# Antibody Fv design against a Rhodococcus DUF4440 domain-containing protein

The target is a DUF4440 domain-containing protein from an unclassified Rhodococcus.

Target sequence: MAIEHVIGLEKALLDPATRSSQTELDRLLDPSFEEIGASGRLWTRREMIAALIDAPESEPIKSANFNGRRIADDIVHVTYETWHEDRHARRSSWWRRVDAGWTLLFHQGTPIQAVARKRSADIKTALPR

Starting Fv, with VH and VL each numbered sequentially: VH: QVQLQQSGADLVRPGASVKLSCTASGFTFTSYDIHWVKQRPEQGLEWIGRINPKTGKAKYAPKFQDKATLTADTSSNTAYLQLSSLTSEDTAVYYCGRIGDYDSWGQGTTLTVSS VL: DIVMTQSQKLMSTSVGDRVSITCKASQIVYQFVAWYQQKPGQSPKPLIYLASKRFTGVPDRFTGSGSGTDFTLTINNVQSDDLADYFCLQDFKKPYTFGAGTKLELK

Predicted starting complex, target first:
């Protein structure tokens, strides 16, 4: 199913091996890709790839509660949650079908905070997610 | 057929070092962290650490930071646990495995440290 | 370190019974709890991940529930093959930590 396949691609983007690979990022990120980070910063495709490639190794991102729905013939919307260090966020992604598969058009993370977060942790981790 | 084949039982003397192996097949070795777990009857199961085979980077539980060294050889799909300065407290069964949605464990290696 | 407490160390049961094994985390771990079965001389066998999801090949009579700090493995219609040690693992925050185990045996 296309939905299950796209959820698999979303999970792949959380994997440190994919996030450090120019080739995989070029394959998975749409030419028009943009992201709104947890800090509210808008990231371009070029900025995001550069930040991910240059990022130091960090703990793997935990993820769960994936849901996908086909909202158009060529668009799948994926929602899920992530936990990374002390940060908890809901995530929304829009994937577009292209000739060779699916590419990520847009991603936004929204912080879930039940306890006050440290300011420095927010700043440090906005870049990678 | 996912498999994690561990090296055979070993008997070693106190103060020595030992290197336990864990050879993977049936999955892409570089795509998954390899975890190591110690089991003793009185102390139960203890997580030692994990290694990312692609990057070679490891993370350790604090109590094993100075005892264990994790390495991986991607040419042979083999992860290694090295234990140093062995004492009787290191007598245990050691498992390698994947933890998470794709959980799988090797058969275990019994290590006996005896004079 | 997050302590995983299995308050029941030994449970006696009969074939056909329903058994519930509990595990309590000292800190929130959300749904990042797994359950394992271990028989003497064997490696741990994964049963449940993400608190409630069964691994492939695990019979439907094994169900996991809970989130946050309180987790339960329920075995319906216990079979003689289910007599084993059961332990939980939190894989939310390193170091990952295991419960001490609950042994299930026949009355």
């Amino acid at each position: 199913m296309a939905i299950e396949h796209v959820i698999g691609l979303e999970k792949a983007l959380l994997d440190p091996a994919t996030r450090s690979s120019q080739t995989e990022l070029d394959r998975l990120l749409d030419p028009s890709f943009e992201e709104i980070g947890a800090s509210g910063r808008l990231w371009t495709r070029r900025e995001m790839i550069a930040a991910l490639i240059d990022a130091p190794e960090s703990e793997p991102i935990k993820s769960a509660n994936f849901n996908g729905r086909r909202i158009a013939d060529d668009i799948v919307h994926v929602t899920y949650e992530t936990w990374h260090e002390d940060r908890h966020a809901r995530r929304s992604s829009w994937w577009r079908r292209v000739d060779a598969g699916w590419t990520l058009l847009f991603h936004q993370g929204t912080p879930i905070q039940a306890v006050a977060r440290k300011r420095s942790a927010d700043i440090k981790t906005a870049l990678p997610r | 057929q996912v498999q994690l084949q561990q090296s055979g039982a070993d008997l070693v003397r106190p103060g020595a070092s030992v290197k336990l192996s864990c050879t993977a097949s049936g999955f892409t070795f570089t795509s998954y962290d390899i975890h190591w777990v110690k089991q003793r009857p009185e102390q139960g199961l203890e997580w030692i650490g994990r290694i990312n085979p692609k990057t070679g980077k490891a993370k350790y539980a604090p109590k094993f930071q100075d005892k264990a060294t994790l390495t991986a050889d991607t040419s042979s799909n083999t992860a290694y646990l090295q234990l140093s300065s062995l004492t009787s407290e290191d007598t245990a069964v050691y498992y390698c495995g994947r933890i998470g949605d794709y959980d799988s464990w090797g058969q275990g290696t019994t290590l006996t440290v005896s004079s | 370190d997050i302590v995983m407490t299995q308050s029941q160390k030994l449970m006696s049961t009969s074939v056909g019974d329903r058994v519930s094994i509990t595990c309590k985390a000292s800190q929130i771990v959300y749904q990042f709890v797994a359950w394992y079965q271990q028989k003497p001389g064997q490696s741990p066998k994964p049963l449940i991940y993400l608190a409630s999801k069964r691994f492939t090949g695990v019979p439907d009579r094994f169900t996991g529930s809970g989130s946050g700090t309180d987790f339960t493995l329920t075995i319906n219609n216990v079979q003689s093959d289910d007599l084993a040690d059961y332990f939980c693992l939190q894989d939310f925050k390193k170091p990952y930590t295991f419960g001490a185990g609950t042994k299930l045996e026949l009355k």

All structures and outcomes here are computed rather than measured, and real binding may differ.

## 1. VL Y30G/F32L

This mutant is predicted to bind far more weakly than the starting design, which remains the running best. In the starting design, VL Tyr30 in CDR-L1 rests against target Trp83 and His88, and VL Phe32 against target Lys62 and Trp83. With glycine and leucine in their places, no reliable pose emerges. Removing both rings probably strips away the surface that fits Trp83, though the two effects cannot be separated.

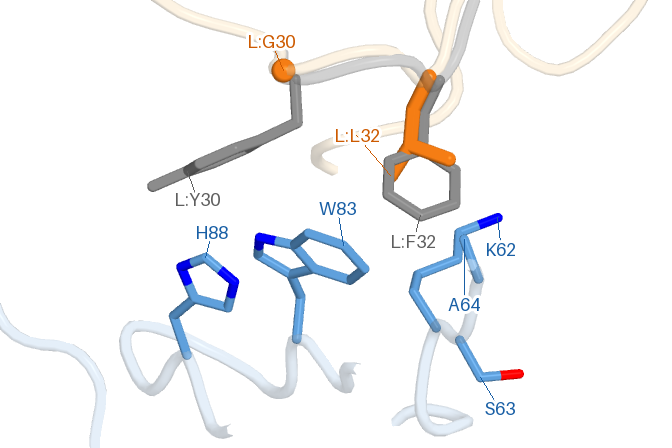
VL Y30G/F32L laid onto the earlier pose near target Lys62, Trp83 and His88, with old side chains gray, new ones orange and target residues blue. Here and below, any dashes link polar atoms that lie close in one sampled model; the text counts only contacts that most of the models share.

## 2. VH Y32H and VL K94S

The modelled interface improves, and this mutant becomes the running best. VH position 32 in CDR-H1 has no consistent target contact as either residue. In CDR-L3, the salt bridge from VL Lys94 to target Glu59 gives way to a hydrogen bond from serine. VH Arg50 now lies against target Pro60, while VL Tyr30 loses target His88 and VL Tyr96 loses its hydrogen bond to target Lys62. A short hydroxyl side chain may fit beside Glu59 better than a long, flexible lysine, but the VH replacement could also contribute indirectly.

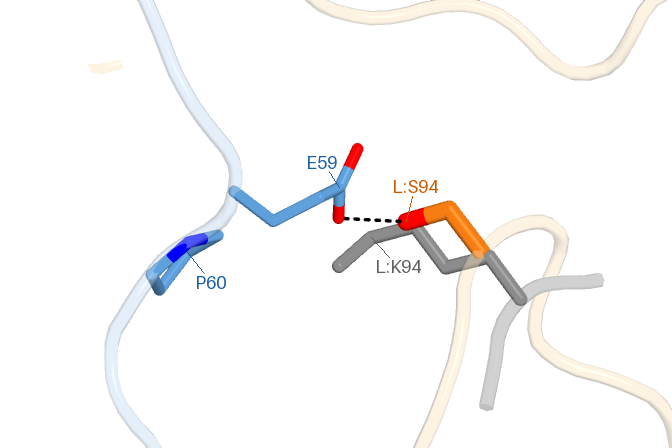
VL K94S beside target Glu59 and Pro60.

## 3. VH D101E and VL F92Y

Predicted affinity is higher, so both replacements carry forward. VH Asp101 in CDR-H3 only grazes target Lys11, whereas glutamate, one methylene longer, forms a salt bridge with it. In CDR-L3, VL Tyr92 keeps the contact phenylalanine had with target Trp83 and also lies against target Lys62. Each replacement preserves the residue's character while extending its reach, and either could account for the gain.

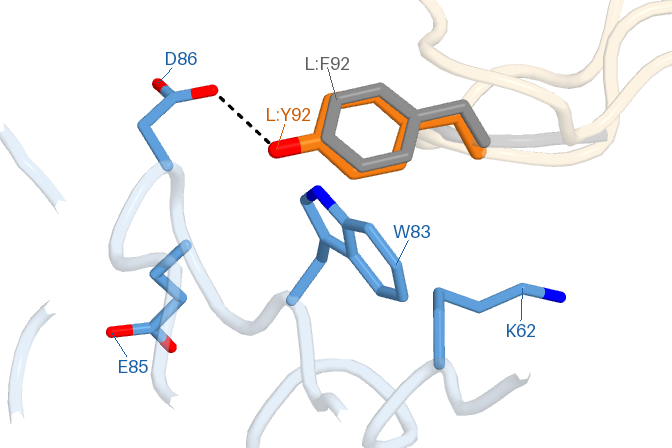
VL F92Y with target Lys62, Trp83, Glu85 and Asp86.

## 4. VH S31Y and VL Q31K

The mutant is predicted to bind more weakly, and the running best stays mutant 3. VH Ser31 in CDR-H1 just brushes target Asp15, and the much larger tyrosine makes only marginal contact with Asp15 and Glu24. VL Gln31, which sits against target Trp83 in the running best, becomes a lysine that merely skims target Asn65. The likely cost is lost packing on the tryptophan, with little gained in exchange.

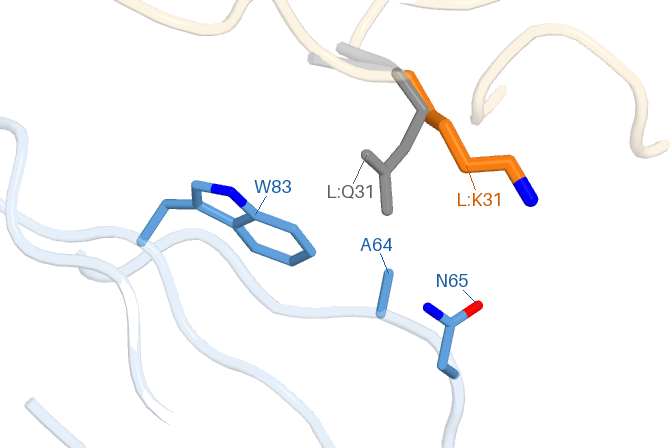
VL Q31K near target Ala64, Asn65 and Trp83.

## 5. VH R50A and VL F32I

Predicted affinity is far lower, and neither replacement is kept. In the running best, VH Arg50 in CDR-H2 pairs with target Glu59 and rests on Pro60, while VL Phe32 covers target Lys62, Ser63 and Trp83. The mutant cannot be placed on the target with confidence. Alanine lacks arginine's charge and reach, and branched isoleucine lacks a flat aromatic face, so either loss might undo the pose.

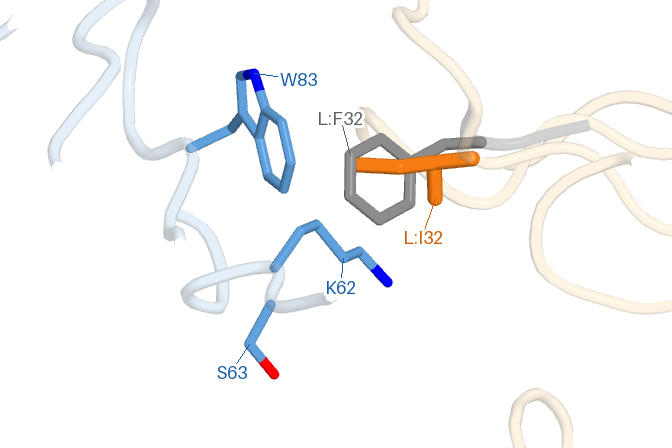
VL F32I with target Lys62, Ser63 and Trp83.

## 6. VH D33L/K54T

This pair is predicted to bind more tightly and becomes the running best. VH Asp33 in CDR-H1 has no lasting target contact, but leucine settles against target Pro16, nonpolar surface meeting nonpolar surface. In CDR-H2, VH Lys54 simply leans on target Ala17. Threonine hydrogen bonds to the Ala17 backbone and fits against target Ser20 and Ser21. Nearby VH Asn52 gains hydrogen bonds to the target's Pro16 backbone and to Ser20. Together, the uncharged replacements appear to let these loops sit closer to this short target helix.

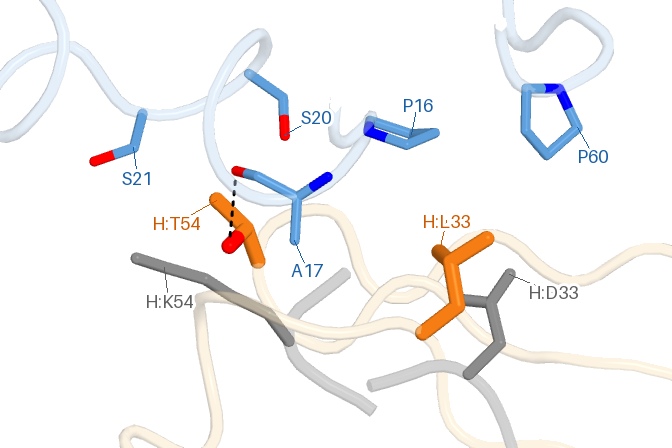
VH D33L/K54T with target Pro16, Ala17, Ser20 and Ser21.

## 7. VH T55N/K59Y

The modelled interface improves, and both CDR-H2 replacements join the running best. VH position 55 stays peripheral: threonine grazes target Ser20 and Glu57, and asparagine only Ser20. VH Lys59 gives up a salt bridge with target Glu59, and its tyrosine successor lies against target Glu57. VH Arg50 gains a salt bridge with Glu57 and VH Lys57 a hydrogen bond to the target's Ala55 backbone, while VL Lys93 loses its salt bridge with target Asp86. A snugger arrangement around Glu57 plausibly outweighs the lost charge pairs.

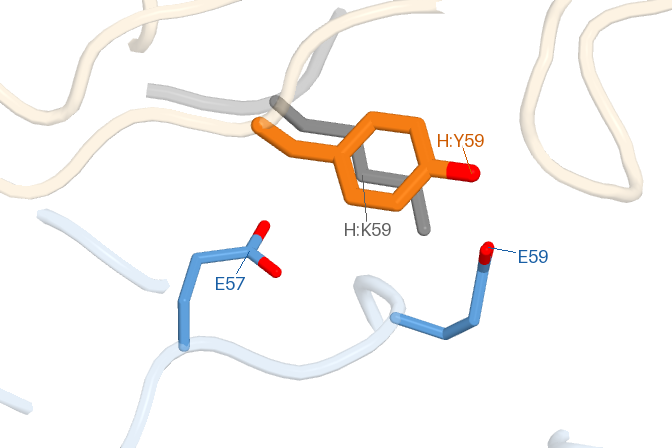
VH K59Y beside target Glu57 and Glu59.

## 8. VH S31N and VL S94D

Predicted affinity is far lower, leaving mutant 7 as the running best. VH position 31 remains at the fringe, near target Asp15 and Ala17. VL Ser94 hydrogen bonds to target Glu59 through both backbone and side chain, whereas aspartate loses these bonds and brings a negative charge up against it. The VH Arg50 salt bridge to target Glu57 also goes, as do the VH Thr54 contacts with target Ala17 and Ser20. VL Lys93 and Tyr96 regain their bonds to target Asp86 and Lys62, but repulsion at Glu59 probably dominates.

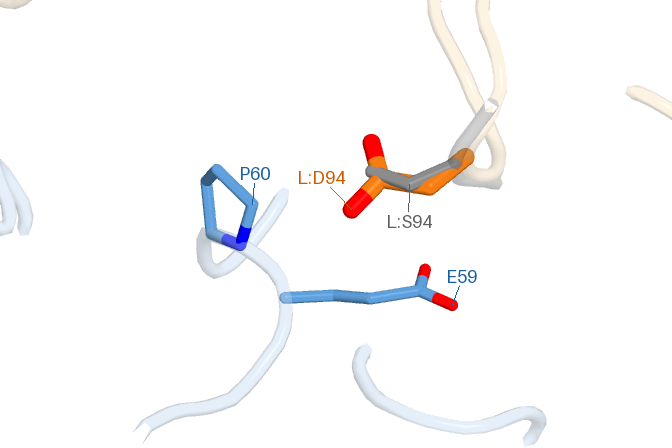
VL S94D beside target Glu59 and Pro60.

## 9. VL Y30R/D91G

The mutant is predicted to bind far more weakly and is set aside. VL Tyr30 rests on target Trp83, but arginine ends up against the like-charged target Arg97. VL Asp91 in CDR-L3 holds target Lys62 by a salt bridge and a backbone hydrogen bond, while glycine instead makes backbone hydrogen bonds with target Met1 and Ala2. VL Gln31 leaves Trp83, and VL Tyr92 loses a hydrogen bond to the target's Asp86 backbone. These distant new partners suggest that, without the ring and the carboxylate, VL no longer holds its site.

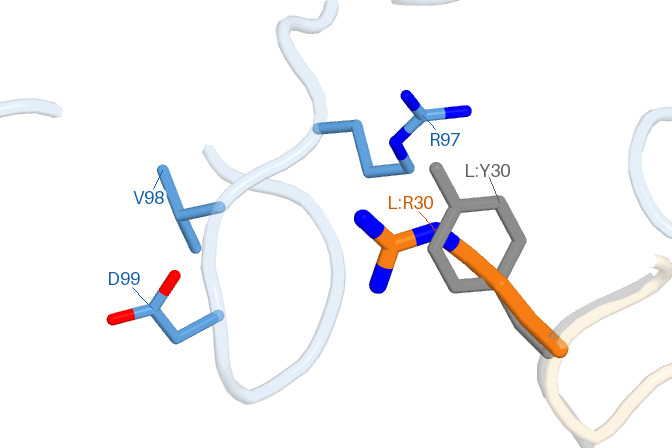
VL Y30R near target Arg97, Val98 and Asp99, with the old binder laid onto the new pose.

## 10. VH Y59K and VL Q31M

The modelled interface deteriorates, so the running best is unchanged. Restoring VH Lys59 removes the tyrosine's contact with target Glu57 without recovering the earlier salt bridge, as the lysine only brushes target Glu59. VL Met31 keeps glutamine's contact with target Trp83 and adds Ala64, although VL Tyr92 loses its bond to the target's Asp86 backbone. The result fits a preference for tyrosine at VH 59, but methionine may share the responsibility.

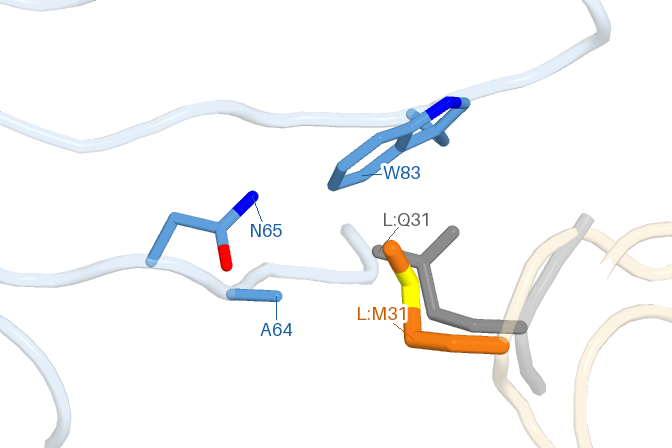
VL Q31M with target Ala64, Asn65 and Trp83.

## 11. VH R50Y/K57F

Predicted affinity is far lower, and the pair is dropped. VH Tyr50 still rests on target Pro60 but cannot replace arginine's salt bridge with Glu57. VH Phe57 stays against Glu57 but loses lysine's hydrogen bond to the target's Ala55 backbone. VH Tyr59 also leaves Glu57 and VL Tyr92 loses the target's Asp86 backbone, while VL Gln31 picks up target Ala64. This acidic target loop seems to need positive, hydrogen-bonding partners that rings alone cannot supply.

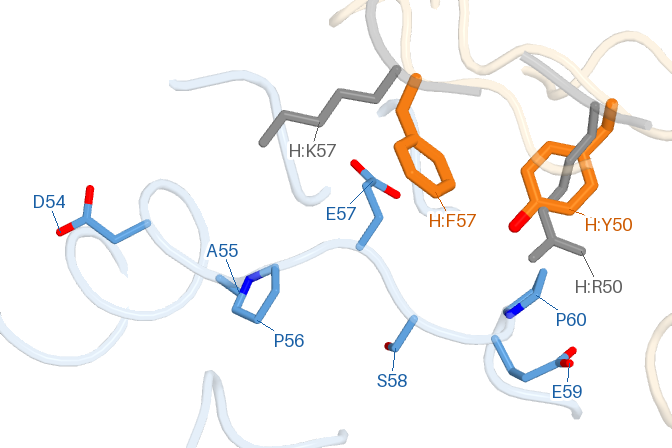
VH R50Y/K57F along the target stretch from Asp54 to Pro60.

## 12. VL Q31S/F32D

This mutant is predicted to bind far more weakly and is not carried forward. VL Gln31 and Phe32 both lie against target Trp83, with Phe32 also covering Lys62 and Ser63. Serine and aspartate yield no dependable pose. Aspartate might seem a natural partner for Lys62, but these small polar residues probably cannot replace the packing against the tryptophan.

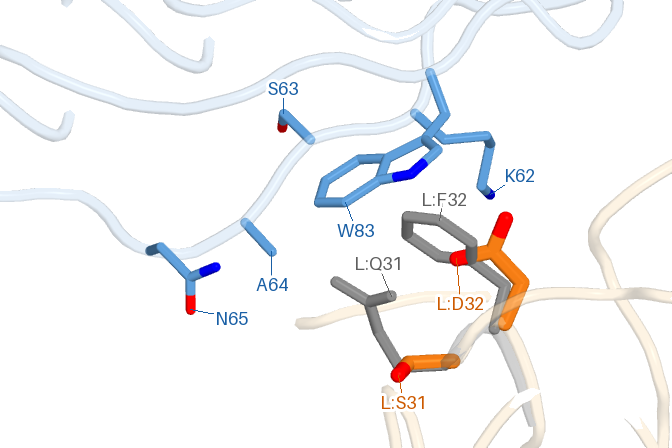
VL Q31S/F32D laid onto the earlier pose near target Lys62, Ser63 and Trp83.

## 13. VH T54L and VL F32M

The modelled interface deteriorates sharply, and mutant 7 remains the running best. Leucine at VH 54 loses threonine's contacts with target Ala17, Ser20 and Ser21, and only skims Ala12 and Arg27. VL Met32 retains target Lys62 and Trp83 but not Ser63. The pose shifts: VH Leu33 and Asn52 lose target Pro16, and VH Arg50 loses its salt bridge to Glu57. VH Asn55, Lys57 and Glu101 find target Thr18, Ala17 and Ala64 respectively, apparently a poor exchange. Losing either the hydroxyl or the ring could drive the shift.

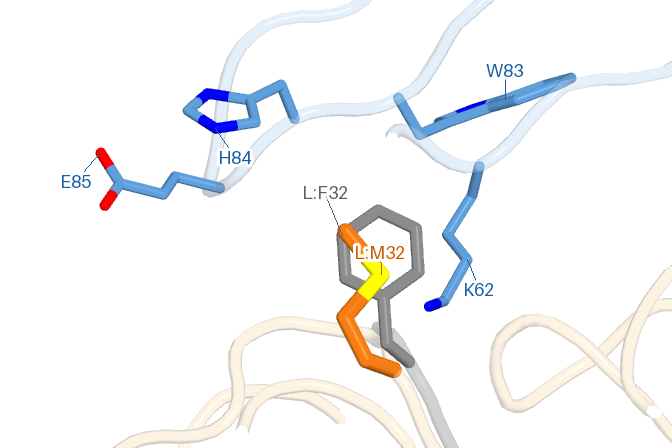
VL F32M near target Lys62 and Trp83, with the old binder laid onto the new pose.

## 14. VL Y30Q/S94K

Predicted affinity is far lower, so neither replacement is kept. VL Gln30 still touches target Trp83, though without tyrosine's ring. VL Lys94 trades serine's hydrogen bonds to target Glu59 for a salt bridge, and VL Lys93 pairs with target Asp86 again. Meanwhile VH Lys57 loses the target's Ala55 backbone, VH Tyr59 loses Glu57, and VL Tyr92 loses the Asp86 backbone. As mutant 2 also suggests, a salt bridge at VL 94 may be worth less than serine's close fit, although Y30Q could contribute here.

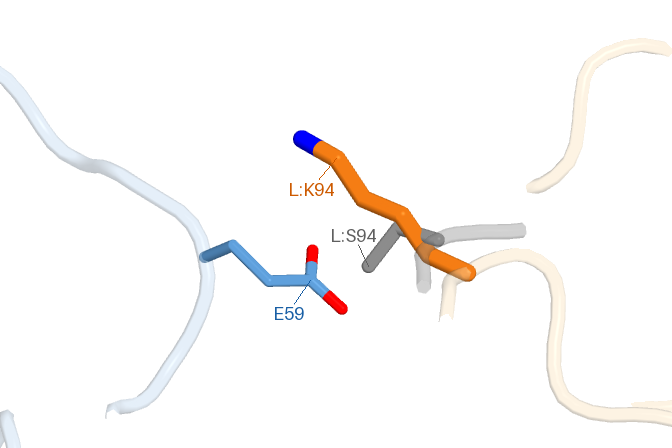
VL S94K beside target Glu59.

## The final design

Mutant 7 is the best overall, carrying VH Y32H/D33L/K54T/T55N/K59Y/D101E and VL F92Y/K94S. It is predicted to bind far more tightly than the starting design, with a confidently modelled interface.

Final sequence: VH: QVQLQQSGADLVRPGASVKLSCTASGFTFTSHLIHWVKQRPEQGLEWIGRINPTNGKAYYAPKFQDKATLTADTSSNTAYLQLSSLTSEDTAVYYCGRIGEYDSWGQGTTLTVSS VL: DIVMTQSQKLMSTSVGDRVSITCKASQIVYQFVAWYQQKPGQSPKPLIYLASKRFTGVPDRFTGSGSGTDFTLTINNVQSDDLADYFCLQDYKSPYTFGAGTKLELK

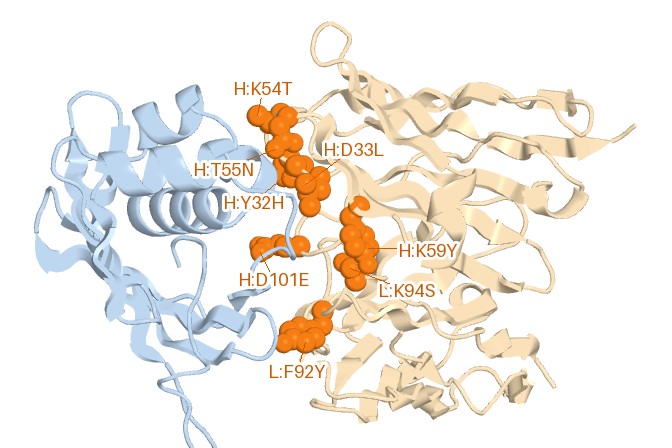
The whole final complex, with the target pale blue, the binder pale orange and side chains that differ from the start as orange spheres.

## What this target wants from a binder

Because every mutant pairs two replacements, preferences at single positions are inferences. Around target Lys62 and Trp83, the predictions favor aromatic rings at VL 30 and 32, with Gln31 alongside. VL Asp91 supplies the charge partner for Lys62, and VL Tyr92 lies against that lysine while hydrogen bonding to target Asp86.

Along the target's Ala55 to Pro60 loop, they favor positive side chains at VH 50 and 57, a tyrosine at VH 59 against Glu57, and a small, neutral serine at VL 94 for Glu59.

On the target's helices, they favor nonpolar VH Leu33 against Pro16, compact hydrogen-bonding VH Asn52 and Thr54 around Ala17 and Ser20, and VH Glu101, long enough to reach Lys11.

The predictions weigh against removing the CDR-L1 rings, the charges at VH 50, VH 57 and VL 91, or the hydroxyl at VH 54. They also disfavor either charge at VL 94, and show no benefit from enlarging the peripheral VH 31.